The target is 2,5-diamino-6-ribosylamino-4(3H)-pyrimidinone 5'-phosphate reductase from the Stenosarchaea group.

Target sequence: MRPYVIINAAMSADGKLATRERKQTKISGPDDFLRVDRLRADSDAIMVGIGTILSDDPSLRLKSDEYAAVRKAGGKDPHPMRVVIDSAARMPADGDMFKKGLGRVVVFVSDKAPKEKCDALREKATVISAGKESVDLAVVLDELAKLGVDKLMVEGGATLLWSFFSSGLFDEIRIYIGALIIGGKDAPTFADGAGFTDPEEFTRLSLKNIEKIDDGVLLTWIKKA

Starting nanobody, numbered sequentially: EVQLVESGGGLVQPGGSLTLSCAASGSDLRVEVMAWYRQAPGKKRELVAGININGRTNYMDSVKGRFTISRDNAKNSVYLQMNSLRAEDTAVYYCTAWATAGGRSYKDIYWGQGTLVTVSS

The predicted pose of the binder on its target:
Amino acid sequence: MRPYVIINAAMSADGKLATRERKQTKISGPDDFLRVDRLRADSDAIMVGIGTILSDDPSLRLKSDEYAAVRKAGGKDPHPMRVVIDSAARMPADGDMFKKGLGRVVVFVSDKAPKEKCDALREKATVISAGKESVDLAVVLDELAKLGVDKLMVEGGATLLWSFFSSGLFDEIRIYIGALIIGGKDAPTFADGAGFTDPEEFTRLSLKNIEKIDDGVLLTWIKKA
Amino acid sequence: EVQLVESGGGLVQPGGSLTLSCAASGSDLRVEVMAWYRQAPGKKRELVAGININGRTNYMDSVKGRFTISRDNAKNSVYLQMNSLRAEDTAVYYCTAWATAGGRSYKDIYWGQGTLVTVSS
């Protein structure tokens, strides 16, 4: 049985994740950052795509020592597993993901990933091959379930999010809408990719919750069956 | 509003026993983890024992075999049976809960006010 998948992202009031130059733009305020840390604490694994690793060098750390302690009290690792989708094994071995005490790192690669790069990553992470040409998310989710992941938080980037949307392999969306207009017809959006053109293929959602946070709003959507 | 109400503290002789109780209440409350922490004078607060919704437990090494944590999910209550008490077990014991409440989509940590356990001859 695959994990429950929560997609978490922030966007501007006009639906943009960043400027057209694809530079990171601060959209969340302080209370939304705290909400994200709480969601990380509640998750068994936190996932990003390789693009986010290469652009931002994130740690994906759980920031609160108090939440780490309560996870331990309940018999879990203090820190969630941190998962990277990296078909070609492009992840640098010296990034912030590999700082000590931040939780286990698991990297999913395709069969085409160079063996030398995979071997280098295995010195610091668990590397799992999942797919021939590119990483197959269905296989990834099955492997995560075998590793004891019941709840998966997906934080982006845009290519990974489209892969989840186009495959339908998600359950819930949490999207923070910040109080700004970014604009730009070429600026990245929440669901960039080939897109659906047949209304029968549109992913249908149910609104579960609306919550004001900072000067923006958090929407929680559940995928309809 | 989440409230945790602790009871059962008191004065006991070395080798004696006490049972601590804690009940959590609140609107739309779902409790994932309940735990007991303790703080002796001049020391940092430390985890004593925790239990998750599925009954999995974690104990600090010095209390294993002497203390037993249990919970009643229907009552959102946690219990700590403390046997073979020692002077070093003297502390204020705090109940905690990691829970969603009030229709929120995330868990938060709630604390009780504490109950004093004194182990003295």

All structures and binding effects here are predicted by computation, not measured.

The first variant is R56Y+Y106D+K107R. In CDR2, R56 grazes target G74; in CDR3, Y106 rests on target R38, and K107 pairs with target D42 near the like-charged K151. The variant ranks better and becomes the template. Y56 lies against target G74 and G75, D106 forms salt bridges with target K151 and R174 despite nearby D42, and R107 keeps the D42 bridge while adding a backbone hydrogen bond. Better charge matching probably helps, though the three contributions are not separated here.

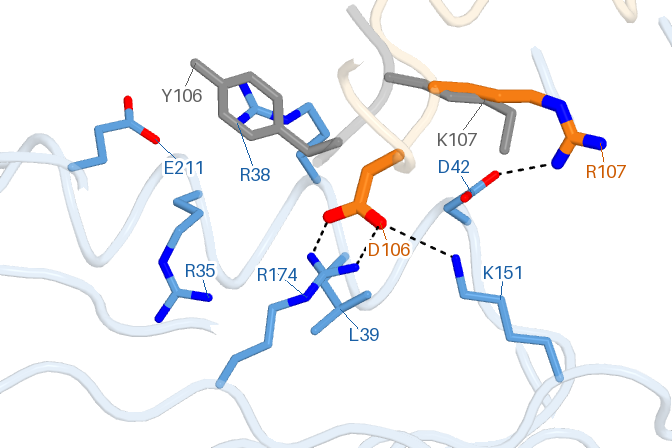
Y106D+K107R near target R38, D42, K151 and R174, with old side chains gray, new ones orange and target residues blue. Dashes in these pictures mark polar contacts in a single prediction; the text counts only contacts that most of the models share.

V33D+Y56F+N58Q changes three residues facing the end of a target helix. V33 touches its V70, A73 and G74, Y56 covers G74 and G75, and N58 contacts A73 and hydrogen-bonds to the K72 backbone. This ranks far worse. The pose shifts: D33 retains only target G74, F56 only G75, and Q58 makes just glancing contacts. Placing a carboxylate against a nonpolar patch is one likely cost.

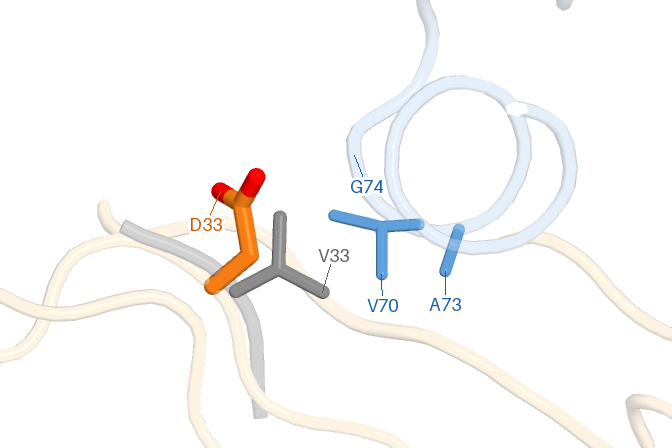
V33D beside target V70, A73 and G74.

Next is Y56R+W98Y+A101P+D106Y. Y56 covers the two target glycines, W98 nestles against target A41, V70, R71 and K76, A101 has no steady partner, and D106 bridges to target K151 and R174. The result ranks far below the template. R56 and Y98 hydrogen-bond to the target backbone at G75 and D42 respectively, P101 stays free, and Y106 hydrogen-bonds to target R38. These gains apparently cannot offset the losses, which include both salt bridges of D106.

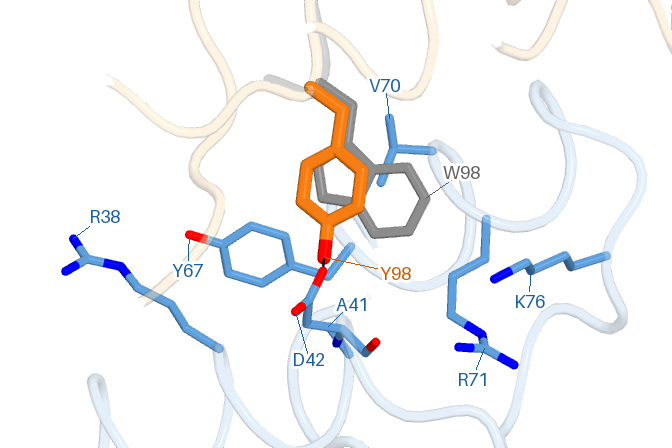
W98Y among target A41, D42, Y67 and V70.

N58G+W98Y+D106Y+R107K replaces N58, bonded to the target K72 backbone, and three CDR3 residues: W98 on the target patch around V70, D106 at target K151 and R174, and R107 at target D42. It ranks much lower. G58 hardly reaches target A73, Y98 touches target Y67 and V70, and Y106 leans on target R35 and R38. K107 keeps the salt bridge but lacks the backbone hydrogen bond. Several losses probably add up.

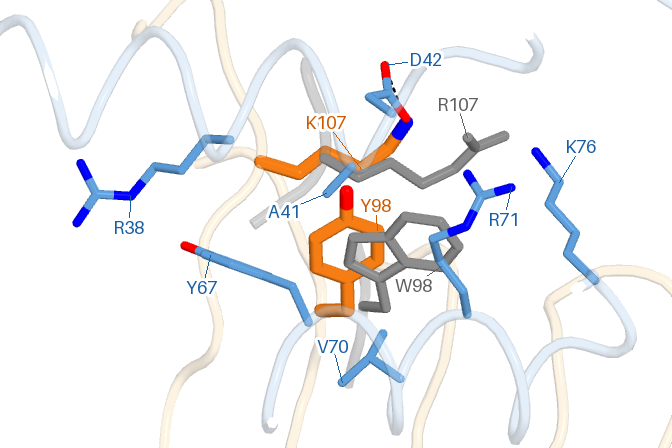
W98Y+R107K with target D42, Y67 and V70.

In N52F+N58M+I109L, the outgoing asparagines hydrogen-bond to the target backbone at G74 and K72, while I109 sits against target E66, Y67 and V70. The variant ranks far worse. No reliable pose emerges, so contacts cannot explain this, though neither phenylalanine nor methionine can donate a side-chain hydrogen bond as asparagine does.

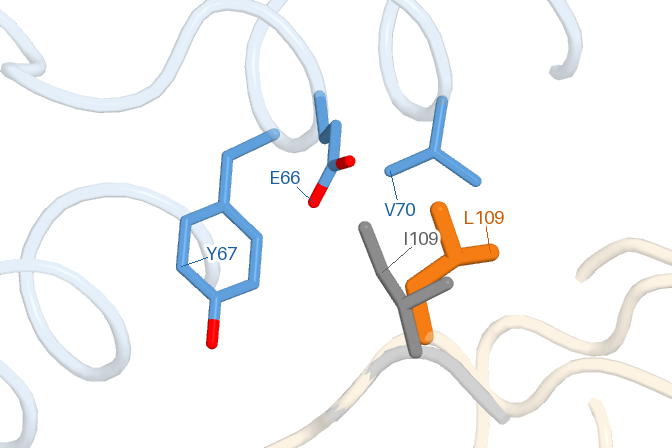
I109L laid onto the template's pose, near target E66, Y67 and V70.

D106Y alone exchanges the aspartate paired with target K151 and R174 for the starting tyrosine. It ranks lower. Y106 returns to target R38 and both salt bridges disappear. This isolates a benefit of D106, most likely because a negative charge suits those two basic residues better than a neutral ring does.

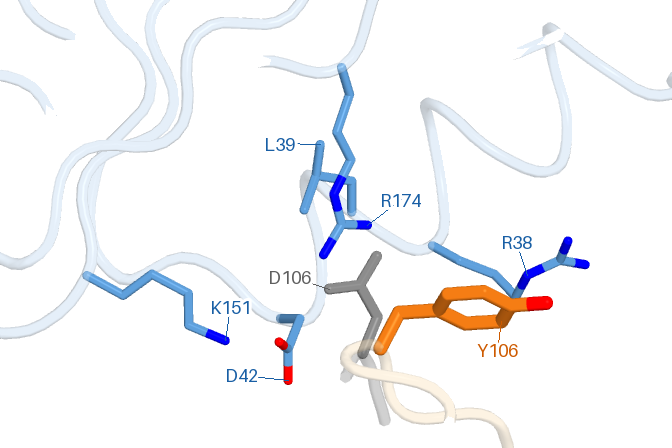
D106Y near target R38, K151 and R174.

N58Y+W98Y+D106Y involves N58 at target K72 and A73, W98 on the target patch around V70, and D106 at the target's basic pair. Together they rank worse than the template. Y58 rests on target K72 and A73, Y98 hydrogen-bonds to target D42, and Y106 meets target R38. Since D106Y is harmful alone, the result says little about the other two substitutions.

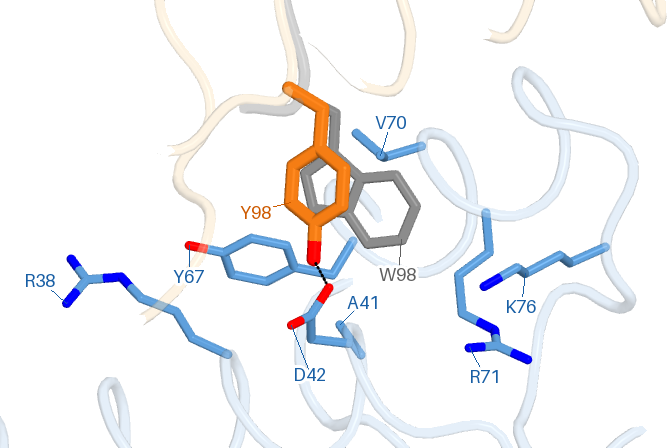
W98Y facing target D42, Y67 and V70.

V33W+N58M+S105K+D106Y alters V33 and N58, both touching target A73, along with S105, hydrogen-bonded to target R174, and the salt-bridged D106. The design ranks far lower, and its placement on the target is too uncertain to give contacts. Crowding by W33 and a lysine near target R174 are possible burdens on top of D106Y.

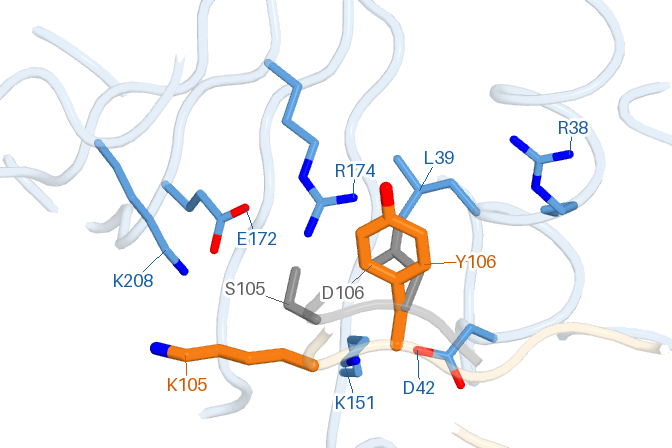
S105K+D106Y near target K151, R174 and K208.

D108A trims a CDR3 aspartate that forms a salt bridge with target R38 and a hydrogen bond with target Y67. The alanine ranks worse. It only brushes those residues, and binder D106 also loses its bridge to target K151. The carboxylate seems to secure two target helices and may steady the neighbouring loop.

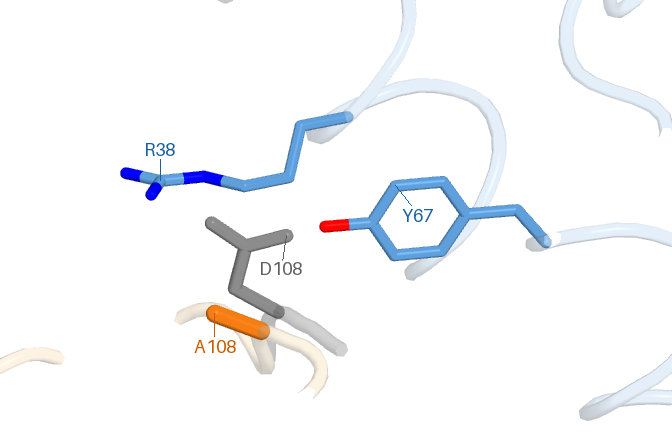
D108A with target R38 and Y67.

R104D reverses a positive CDR3 charge lying close to target R38. This variant ranks lower, even though D104 turns that like-charge pairing into a salt bridge. The contacts do not explain the outcome.

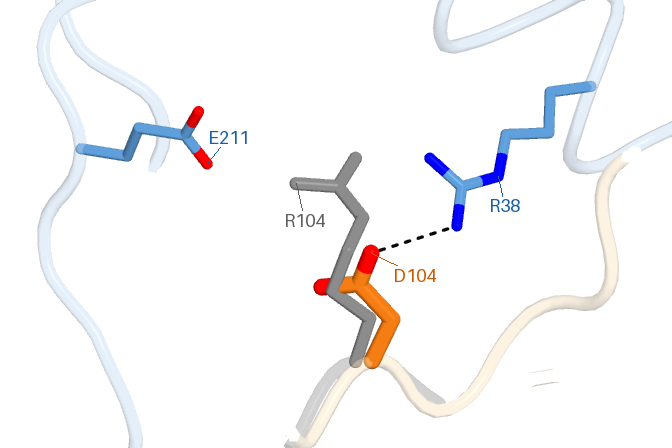
R104D near target R38 and E211.

In G50Q+W98D+D108Q+I109F, G50 starts out skimming target A73, W98 and I109 share target V70, and D108 holds target R38 and Y67. The combination ranks much worse and yields no dependable pose. Putting a charge in place of the tryptophan ring and neutralizing D108 are plausible causes, but no single substitution can be blamed.

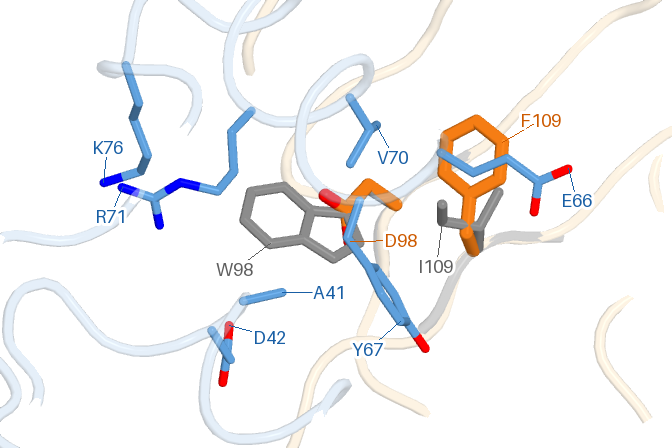
W98D+I109F laid onto the template's pose, near target A41, E66, Y67 and V70.

R107D swaps out the arginine that engages target D42 through a salt bridge and a backbone hydrogen bond. On its own, it ranks far lower. D107 still touches that aspartate, but both bonds are gone, as is the one from binder S105 to target R174. Repulsion between the carboxylates is the likely reason.

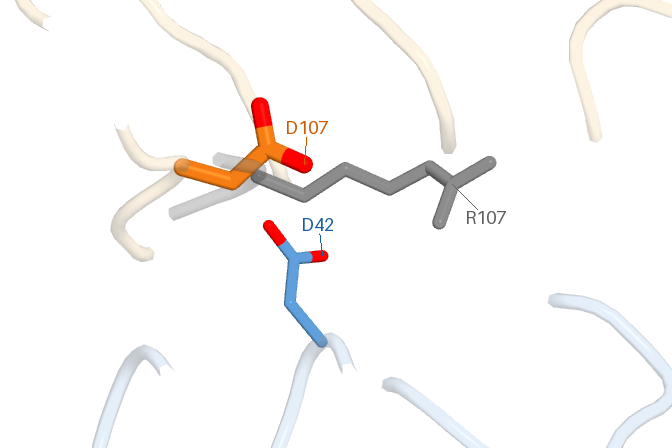
R107D beside target D42.

N58Y now comes alone, replacing the asparagine that touches target A73 and bonds to the K72 backbone. It ranks higher and is carried into the template. Y58 gives up the hydrogen bond but lies against both target residues. Its broad ring probably covers this helix end well, a benefit that the accompanying substitutions may have masked earlier.

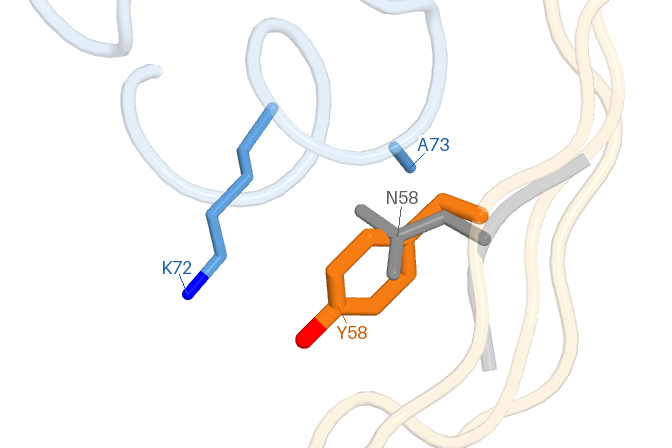
N58Y beside target K72 and A73.

W98I shrinks the tryptophan, which in this template contacts target A41 and V70. The variant ranks worse. The binder shifts, bringing I98 to target P30 and F33, while binder V33 leaves target A73 and binder Y58 leaves target K72. An aromatic ring at position 98 may help hold the pose.

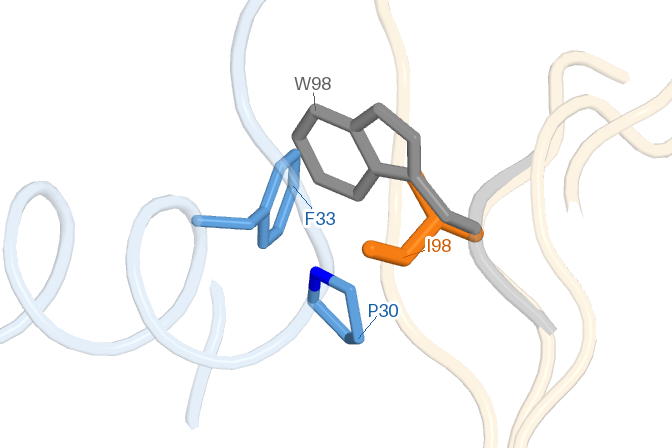
W98I near target P30 and F33, with the old binder laid onto the new pose.

D28I+W98Y+R104D+S105G follows. In the template, D28 and R104 lack steady partners, W98 meets target A41 and V70, and S105 grazes target D42, R174 and K208. This ranks better, and all four substitutions join the template. Y98 keeps target V70 and hydrogen-bonds to the backbone of A41 and D42. I28 and G105 make no lasting contact, and D104 just reaches target K208. Binder D106 adds a backbone hydrogen bond to target R38 and contacts with L39 and D42. The tyrosine hydroxyl and a more flexible loop may seat CDR3 more closely, but neither is isolated. Every earlier W98Y variant also carried the unfavorable D106Y.

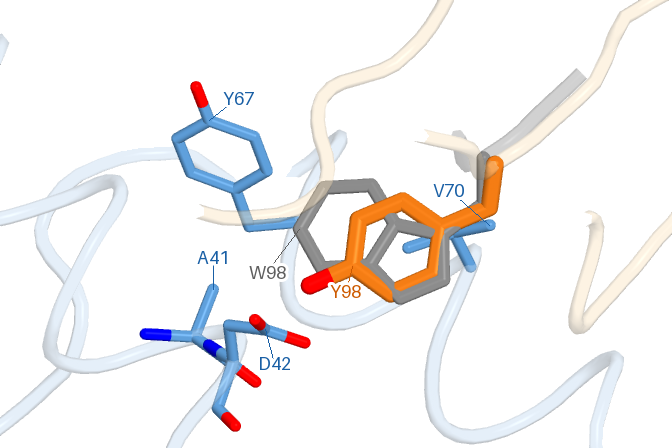
W98Y with target A41, D42, Y67 and V70.

D104Y enlarges the residue that lightly touches target K208. It ranks about the same, so the template keeps D104. Y104 lies along that lysine and hydrogen-bonds to it, and binder Y98 gains a bond to target D42. Contacts at position 104 appear to add little.

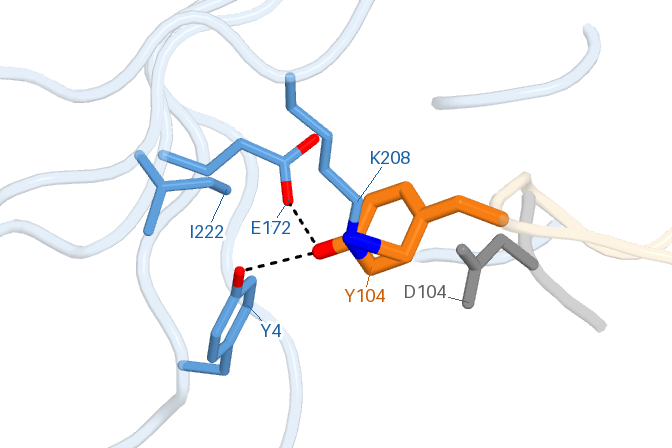
D104Y near target E172, K208 and I222.

The best design carries D28I+R56Y+N58Y+W98Y+R104D+S105G+Y106D+K107R. It ranks far higher than the start and has a confidently predicted interface.

Final sequence: EVQLVESGGGLVQPGGSLTLSCAASGSILRVEVMAWYRQAPGKKRELVAGININGYTYYMDSVKGRFTISRDNAKNSVYLQMNSLRAEDTAVYYCTAYATAGGDGDRDIYWGQGTLVTVSS

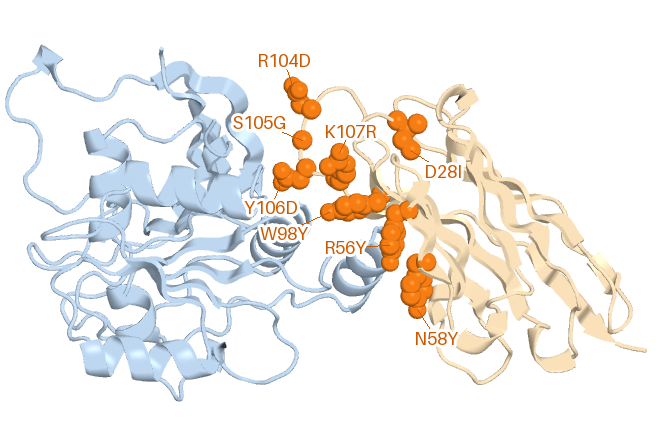
The final complex, with the target pale blue, the binder pale orange and side chains that differ from the start as orange spheres.

The predictions favor a CDR3 whose charges alternate to match the target: D106 for target K151 and R174, R107 for target D42, and D108 for target R38 and Y67. Single substitutions support all three. Along target E66 to G75, they favor a largely nonpolar and aromatic binder surface of V33, L47, Y56, Y58 and I109, with N52 bonding to the backbone; of these, only Y58 is tested alone. Binder position 98 appears to need an aromatic ring. Avoid an acid at 107, loss of the acids at 106 or 108, and isoleucine at 98. Charge or bulk at binder position 33 also looks unfavorable, though that evidence comes only from combined substitutions.